# Fitting a helical minibinder to a lipocalin-like protein

An exposed tyrosine poses two chemical problems at once: its ring favors a nonpolar neighbor, while its hydroxyl needs water or a hydrogen-bond partner. This site on a lipocalin-like protein from Flavobacterium presents several tyrosines among charged and polar side chains.

Target: MMKKLIVLLSLVFMYSCSSDESQDGMSIDGGYNINAKINPPQWIQGTWIDSKGQIFEFTKSDITCNSYGNLYSAKGEVQYYIIQDEDPEITQTQTDDSYILQYKNSASSKRTYSFVKISDTEIESKGAFKGIYTKK

Starting minibinder, 85 residues: MSELEAFVEEVARHVERKDPAQARRLRRAYERARASGSEEAMETIERRMRAARIVLEEGSDDRDEILVIIAVQLDIEVRLILRNQ

Computed backbone of the complex, before any changes:
């Protein structure tokens, strides 16, 4: 009973996040450690809302957007491409007032999440889900 | 062709401009959901197609990129639903 529940949760977890096995240092050929490759900076962590009611949430390990009641996750999308045996080639760059996360989709074009700090309470998304977001 | 099937195909044509593989996955997800008879999978497709309609109506510059994201989430959800049935 408990083992079947754990297996089901692990399958969902595998779609949303890398397993601990990929983090054990037994990465033979440079396998993806998604938690090490998606690390929003502290200043952006939290919840931000635009004028259309779209919501970004940044955690230590993911970017999510709720757009018209539909949740989107950068980590989830990356895991989806890895399951398809693709190499999303994740890159992150950040400064004191900017954060950029990029990865390839199946067509080798890049998905870009790009944010600029306007103030302590406002950011601008210049990539996916463009607009001005205010800290909640 | 049903109204939903026609709209899934319309969305797939937009997705195809950015990601042909994802357009094929979208079409396949619809076909598998329909063939399965799963009410939950079809409801999921309807919900995601409602989101896609809003995106198409807004017509923003990033419309097709957002439609790819919708197609990804749709395929994830449909695959999970059908796997658990």
């Amino acid at each position: 009973m408990m083992k079947k529940l754990i297996v089901l949760l692990s399958l969902v977890f595998m779609y949303s996040c890398s397993s601990d096995e990929s983090q054990d240092g037994m990465s033979i050929d440079g396998g993806y450690n998604i938690n090490a490759k998606i690390n929003p900076p502290q200043w952006i962590q939290g919840t931000w809302i635009d004028s259309k009611g779209q919501i970004f949430e940044f955690t230590k390990s993911d970017i999510t957007c709720n757009s018209y009641g539909n949740l989107y996750s950068a980590k989830g999308e990356v895991q989806y491409y890895i399951i398809q045996d693709e190499d999303p080639e994740i890159t992150q760059t950040q400064t004191d007032d900017s954060y950029i996360l990029q990865y390839k989709n199946s067509a080798s074009s890049k998905r870009t999440y790009s944010f600029v700090k306007i103030s302590d309470t406002e950011i601008e998304s210049k990539g996916a889900f463009k607009g001005i977001y205010t800290k909640k | 062709m049903s109204e939903l099937e026609a709209f899934v195909e319309e969305v797939a044509r937009h997705v195809e401009r950015k990601d042909p593989a994802q357009a094929r996955r979208l079409r396949r997800a619809y076909e598998r959901a329909r063939a399965s008879g799963s009410e939950e999978a079809m409801e999921t497709i309807e919900r995601r197609m409602r989101a896609a309609r809003i995106v198409l109506e807004e017509g923003s510059d990033d419309r097709d990129e957002i439609l790819v994201i919708i197609a990804v989430q749709l395929d994830i959800e449909v695959r999970l639903i059908l796997r658990n049935q």

All structures and outcomes here were predicted by computation and remain unverified by experiment. Each round added mutations to the template, meaning the best design so far.

## Round 1: Gln22Leu/Ile69Val

Binder Gln22, in helix 2, hydrogen-bonded to target Tyr80, while Ile69, in helix 4, rested against target Tyr72, Arg111 and Phe129. The variant was dropped, with far worse predicted binding. It could not be placed reliably, perhaps because it lost both a hydrogen bond and nonpolar bulk.

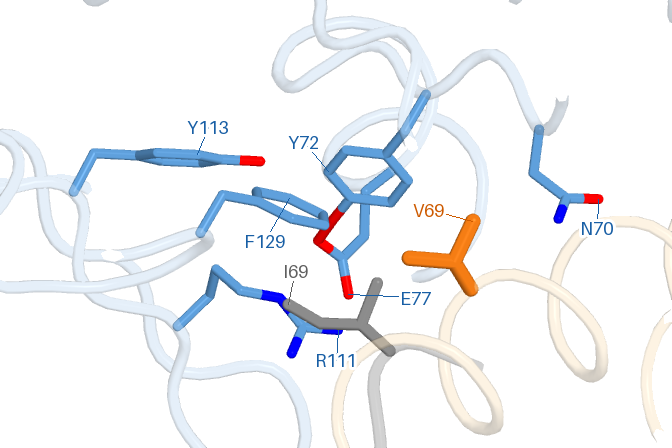
Ile69Val near target Tyr72, Arg111 and Phe129, with the old side chain gray, the new one orange and target residues blue. Here and below, any dashes link polar atoms that lie close in one sampled model; the discussion ignores those that don't recur across predictions.

## Round 2: Glu58Trp/Val72Ile

Binder Glu58, in helix 3, hydrogen-bonded to target Tyr68, and Val72, in helix 4, touched target Tyr80. The pair seemed to hurt modelled binding badly. No dependable arrangement emerged, and either larger side chain may have crowded the interface.

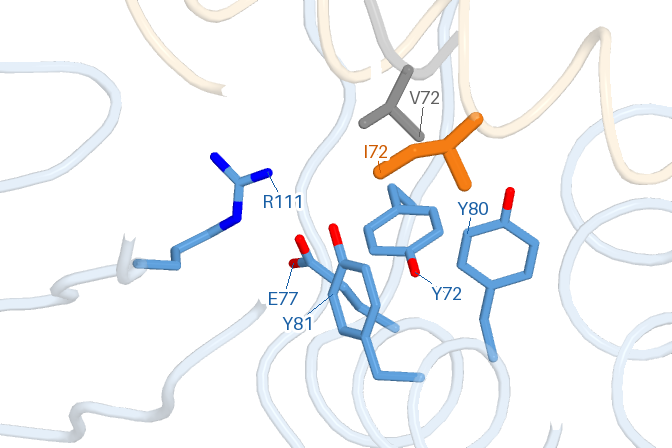
Val72Ile near target Glu77, Tyr80 and Tyr81.

## Round 3: Gln22Val/Leu80Val

Binder Gln22 bonded to target Tyr80, and binder Leu80, in helix 4, met target Tyr15. Following these mutations, the predicted complex was far less stable. Its geometry was uncertain, but valine cannot replace glutamine's hydrogen bond and suits helices less well.

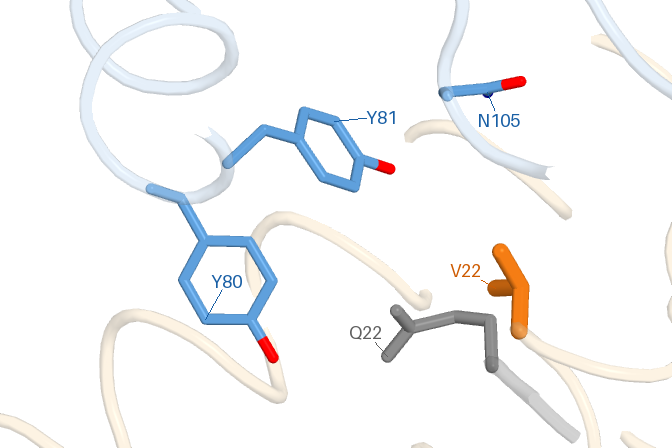
Gln22Val near target Tyr80 and Tyr81.

## Round 4: Ala51Val/Gln73Tyr

Binder Ala51, in helix 3, grazed target Asn70 and Tyr72, and Gln73, in helix 4, leaned on the same tyrosine. The variant was expected to lose much affinity. With no trustworthy placement, crowding around that ring was only a possible cause.

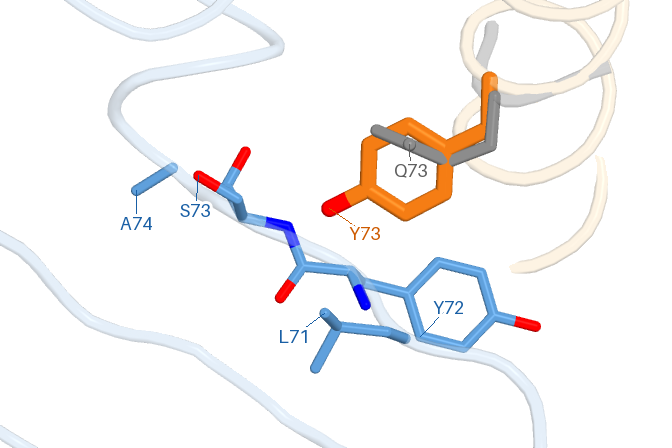
Gln73Tyr, overlaid on the template's pose, near target Leu71, Tyr72 and Ser73.

## Round 5: Arg25Ala/Arg79Lys

Binder Arg25, in helix 2, made a salt bridge with target Glu86, hydrogen-bonded to Ser106 and touched Gln84. Binder Arg79, in helix 4, brushed target Tyr80, Ile83 and Gln84. Against the template, the computed outcome was strongly negative. The binder found no clear position, plausibly because alanine could supply neither of Arg25's polar links.

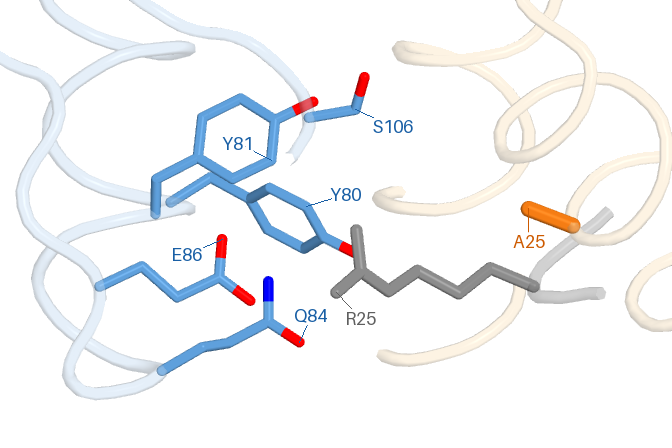
Arg25Ala near target Gln84, Glu86 and Ser106.

## Round 6: Arg25Pro/Ile69Val

Binder Arg25 paired with target Glu86, and Ile69 lay among target Tyr72, Arg111 and Phe129. This variant was set aside as a far weaker predicted binder. Its contacts were unresolved, though proline, lacking a backbone NH, may have distorted helix 2 besides removing the charge.

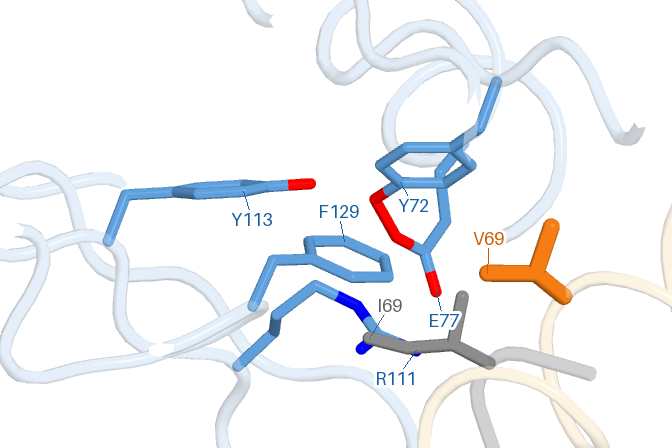
Ile69Val near target Tyr72, Arg111 and Phe129.

## Round 7: Asp19Asn/Asp62Glu

In the binder's loops, Asp19 skimmed target Tyr81 and Asn105 through Ala107, while Asp62 hydrogen-bonded to the backbone of target Phe129. These mutations appeared to hurt predicted binding.

Asn19 now touched target Ser109, while Glu62 met target Ala128 and Lys130 and bonded to the latter's backbone. Binder Glu65 and Val72 also gained contacts, so the contacts did not readily explain the decline.

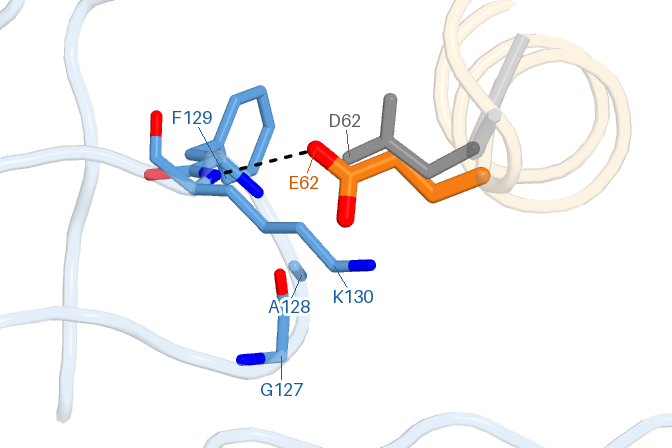
Asp62Glu near target Ala128, Phe129 and Lys130.

## Round 8: Glu65Trp/Gln73Glu

In binder helix 4, Glu65 formed a salt bridge with target Arg111, and Gln73 touched target Tyr72. After the change, the modelled complex was much less stable. No convincing binding mode remained, possibly because tryptophan removed the charge pair or Glu73 put a charge against a ring.

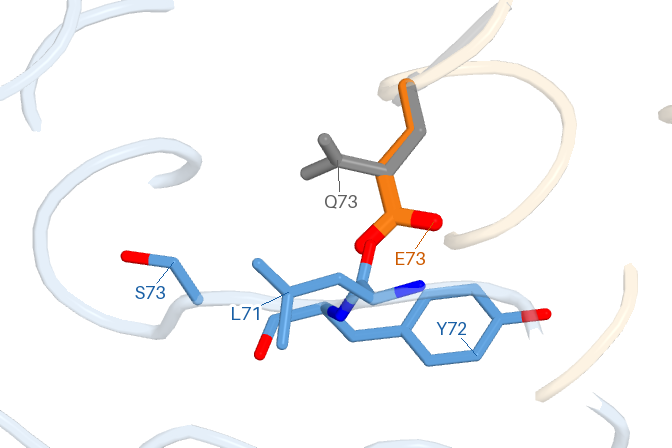
Gln73Glu, overlaid on the template's pose, near target Leu71, Tyr72 and Ser73.

## Round 9: Arg25Glu/Glu58Asp

Binder Arg25 engaged target Gln84, Glu86 and Ser106, while Glu58 bonded to target Tyr68. The variant was predicted to lose affinity.

The binder shifted, leaving Glu25 only glancing contact with target Tyr80 and Gln84, and Asp58 with target Tyr68. Charge reversal probably repelled target Glu86, and aspartate was likely too short to keep the hydrogen bond.

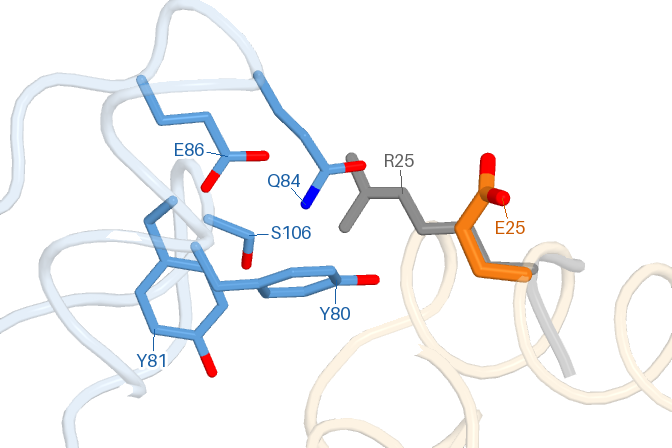
Arg25Glu near target Gln84, Glu86 and Ser106.

## Round 10: Gln22Leu/Asn84Val

Binder Gln22 both touched and hydrogen-bonded to target Tyr80, whereas Asn84, in helix 4, had no consistent target partner. Relative to the template, the computed effect on binding was negative.

Leu22 still touched that tyrosine but lost the bond. The binder moved, gaining hydrogen bonds to target Tyr80 and Tyr81 elsewhere but losing Arg25's salt bridge. The glutamine may therefore have helped set the alignment.

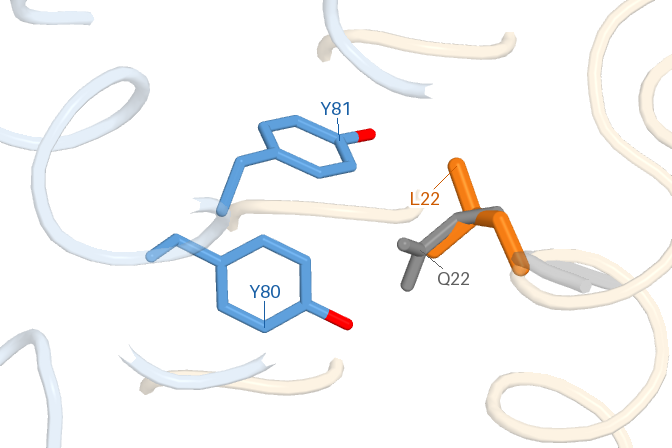
Gln22Leu near target Tyr80 and Tyr81.

## Round 11: Gln22Ile/Arg25Thr

Binder Gln22 and Arg25 tied helix 2 to target Tyr80, Glu86 and Ser106. The variant was discarded, its predicted binding far poorer. It had no reliable placement, and losing both long polar side chains probably loosened this helix's hold.

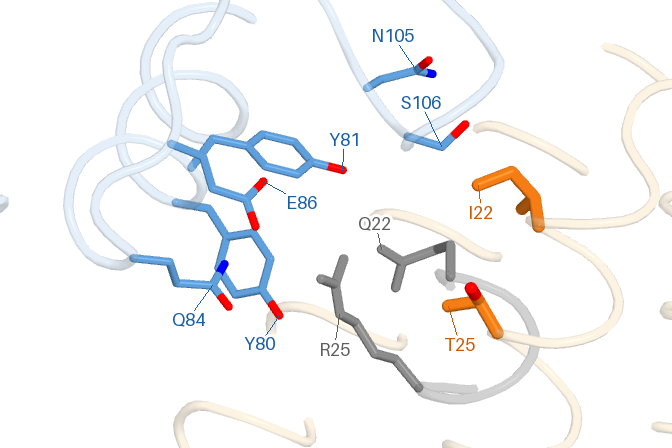
Gln22Ile/Arg25Thr near target Tyr80, Gln84 and Glu86.

## Round 12: Val72Met/Ile76Phe

Binder Val72 and Ile76, a turn apart in helix 4, both pressed against target Tyr80. The pair looked very damaging to modelled binding. The new contacts were uncertain, but larger residues may not have fitted around the ring.

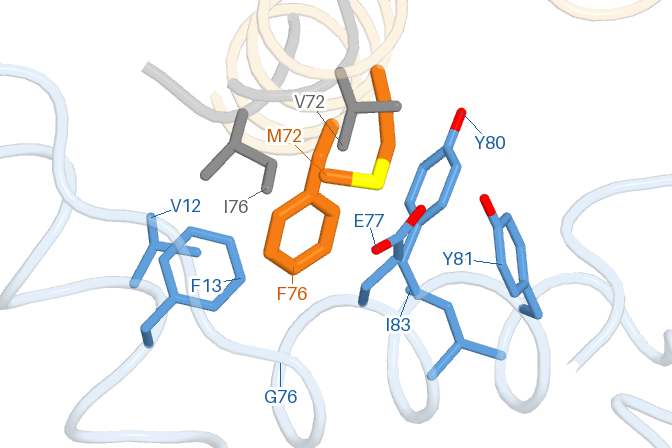
Val72Met/Ile76Phe near target Glu77, Tyr80 and Tyr81.

## Round 13: Ala51Tyr/Leu80Ala

Binder Ala51 scarcely reached target Asn70 and Tyr72, while Leu80 touched target Tyr15. Following these mutations, the predicted complex was more stable, and the variant became the template.

Tyr51 hydrogen-bonded to target Ser67 and lay against Ser67, Tyr68, Asn70 and Tyr72, while Ala80 made no lasting target contact. The ring may have filled vacant space, although neither mutation was tested alone.

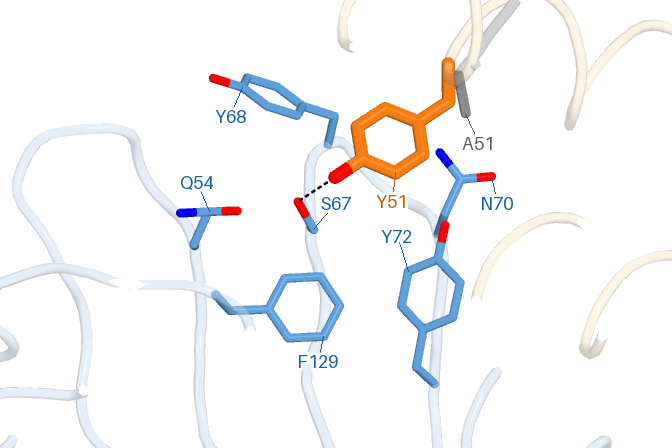
Ala51Tyr near target Ser67, Tyr68, Asn70 and Tyr72.

## Round 14: Arg48Phe/Ile66Met

In this template, Arg48, in helix 3, hydrogen-bonded to target Asn70 and Tyr72, while Ile66, in helix 4, had no regular target contact. The variant was expected to lose considerable affinity. It could not be positioned with confidence, and Phe48 may have competed for room with binder Tyr51, a turn away.

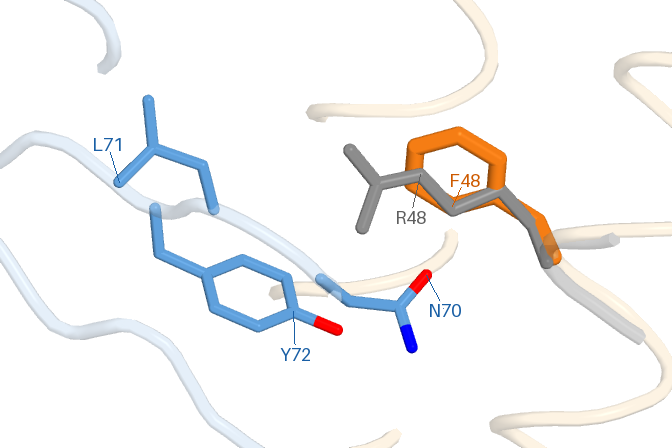
Arg48Phe, overlaid on the template's pose, near target Asn70, Leu71 and Tyr72.

## Round 15: Ala21Lys/Arg48Phe

Binder Ala21, in helix 2, had no persistent target partner, and Arg48 bonded to target Asn70 and Tyr72. The computed outcome against the template was sharply negative. Placement was again uncertain, and the shared mutation suggested that Phe48 suited this template poorly.

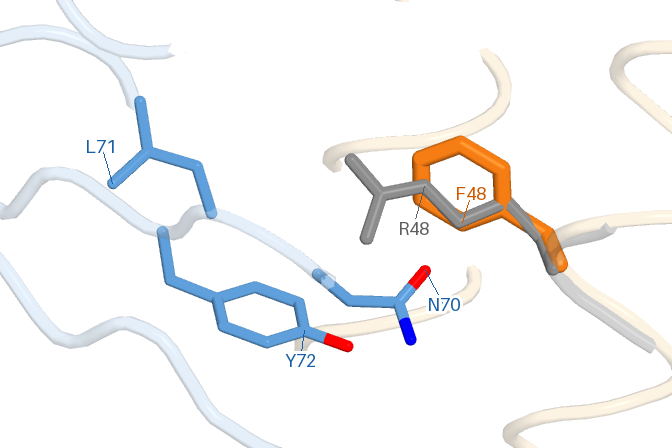
Arg48Phe, overlaid on the template's pose, beside target Asn70 and Tyr72.

## Round 16: Lys18Leu/Val72Tyr

Binder Lys18, in helix 1, brushed target Ser108 and Ser109, while Val72 nestled among target Glu77, Tyr80 and Tyr81. The variant was dropped for much weaker predicted binding. No clear complex emerged, perhaps because tyrosine overfilled valine's space.

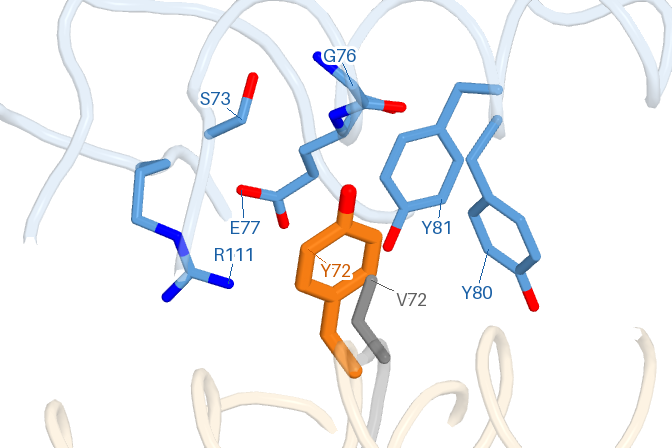
Val72Tyr near target Glu77, Tyr80 and Tyr81.

## Round 17: Asp19Thr/Ile70Arg

Binder Asp19 lightly touched target Asn105 and Ser109, and Ile70, in helix 4, grazed target Tyr72. The pair seemed to harm computed binding severely. The structure was too uncertain to explain this, though burying arginine's charge could have been costly.

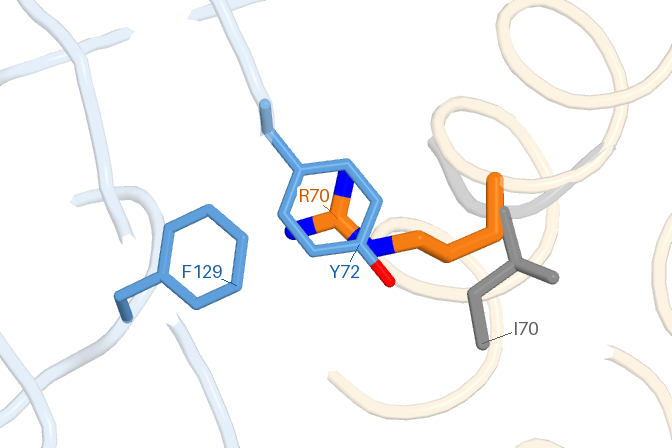
Ile70Arg, overlaid on the template's pose, near target Tyr72 and Phe129.

## Round 18: Arg48Phe/Tyr51Ala

Binder Arg48 bonded to target Asn70 and Tyr72, while Tyr51 covered both, along with target Ser67 and Tyr68. Following these mutations, the predicted complex was far more stable, and the variant became the template.

Phe48 lay against target Asn70 and Tyr72, which Ala51 only brushed. Binder Asp19 gained a hydrogen bond to target Ser109, Val55 met target Tyr68, and Glu58 formed a salt bridge with target Lys52. Since Phe48 had twice fared badly beside Tyr51, this patch probably had room for only one added ring, although those variants carried other mutations too.

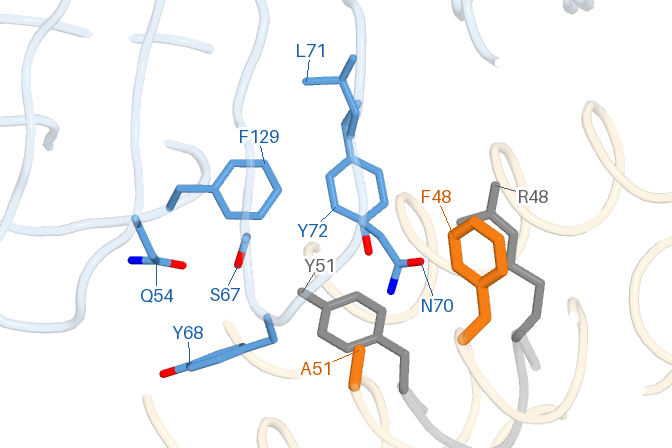
Arg48Phe/Tyr51Ala near target Ser67, Tyr68, Asn70 and Tyr72.

## The resulting design: Arg48Phe/Leu80Ala

The best design came from round 18 and was predicted to bind far better than the start. It carried Arg48Phe and Leu80Ala, with position 51 back to alanine.

Final sequence: MSELEAFVEEVARHVERKDPAQARRLRRAYERARASGSEEAMETIERFMRAARIVLEEGSDDRDEILVIIAVQLDIEVRAILRNQ

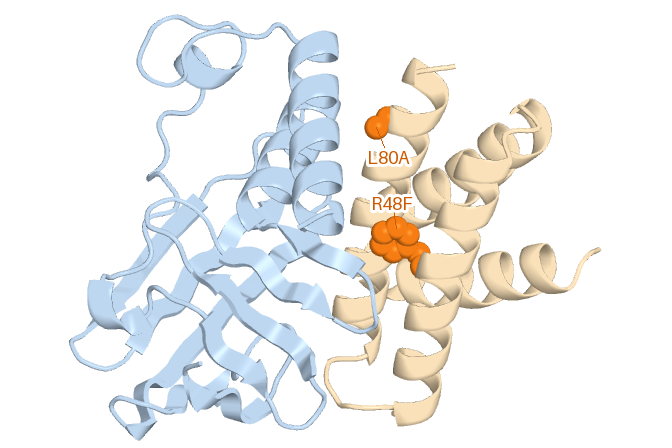
The whole final complex, with the target pale blue, the binder pale orange and side chains differing from the start as orange spheres.

## What this target wants from a binder

The predictions favored close packing around the target's aromatic rings. Binder Val72 and Ile76 covered target Tyr80, Ile69 spanned target Tyr72 and Phe129, and Ile54 and Val55 met target Tyr68. Beside target Asn70 and Tyr72, the best combination tried was phenylalanine at binder position 48 with alanine at 51. A large side chain at binder position 80 appeared unnecessary.

Around this core, they favored polar side chains of suitable charge and reach: binder Gln22 for target Tyr80, Arg25 for target Glu86, Glu58 for target Tyr68 and Lys52, Asp62 for the target backbone at Phe129, and Glu65 for target Arg111.

Because mutations came in pairs, lessons about single positions remained inferences. With that limit, the predictions argued against removing those polar partners, shortening Ile69, enlarging Val72, charging position 70, or placing aromatic rings at both 48 and 51 of the binder.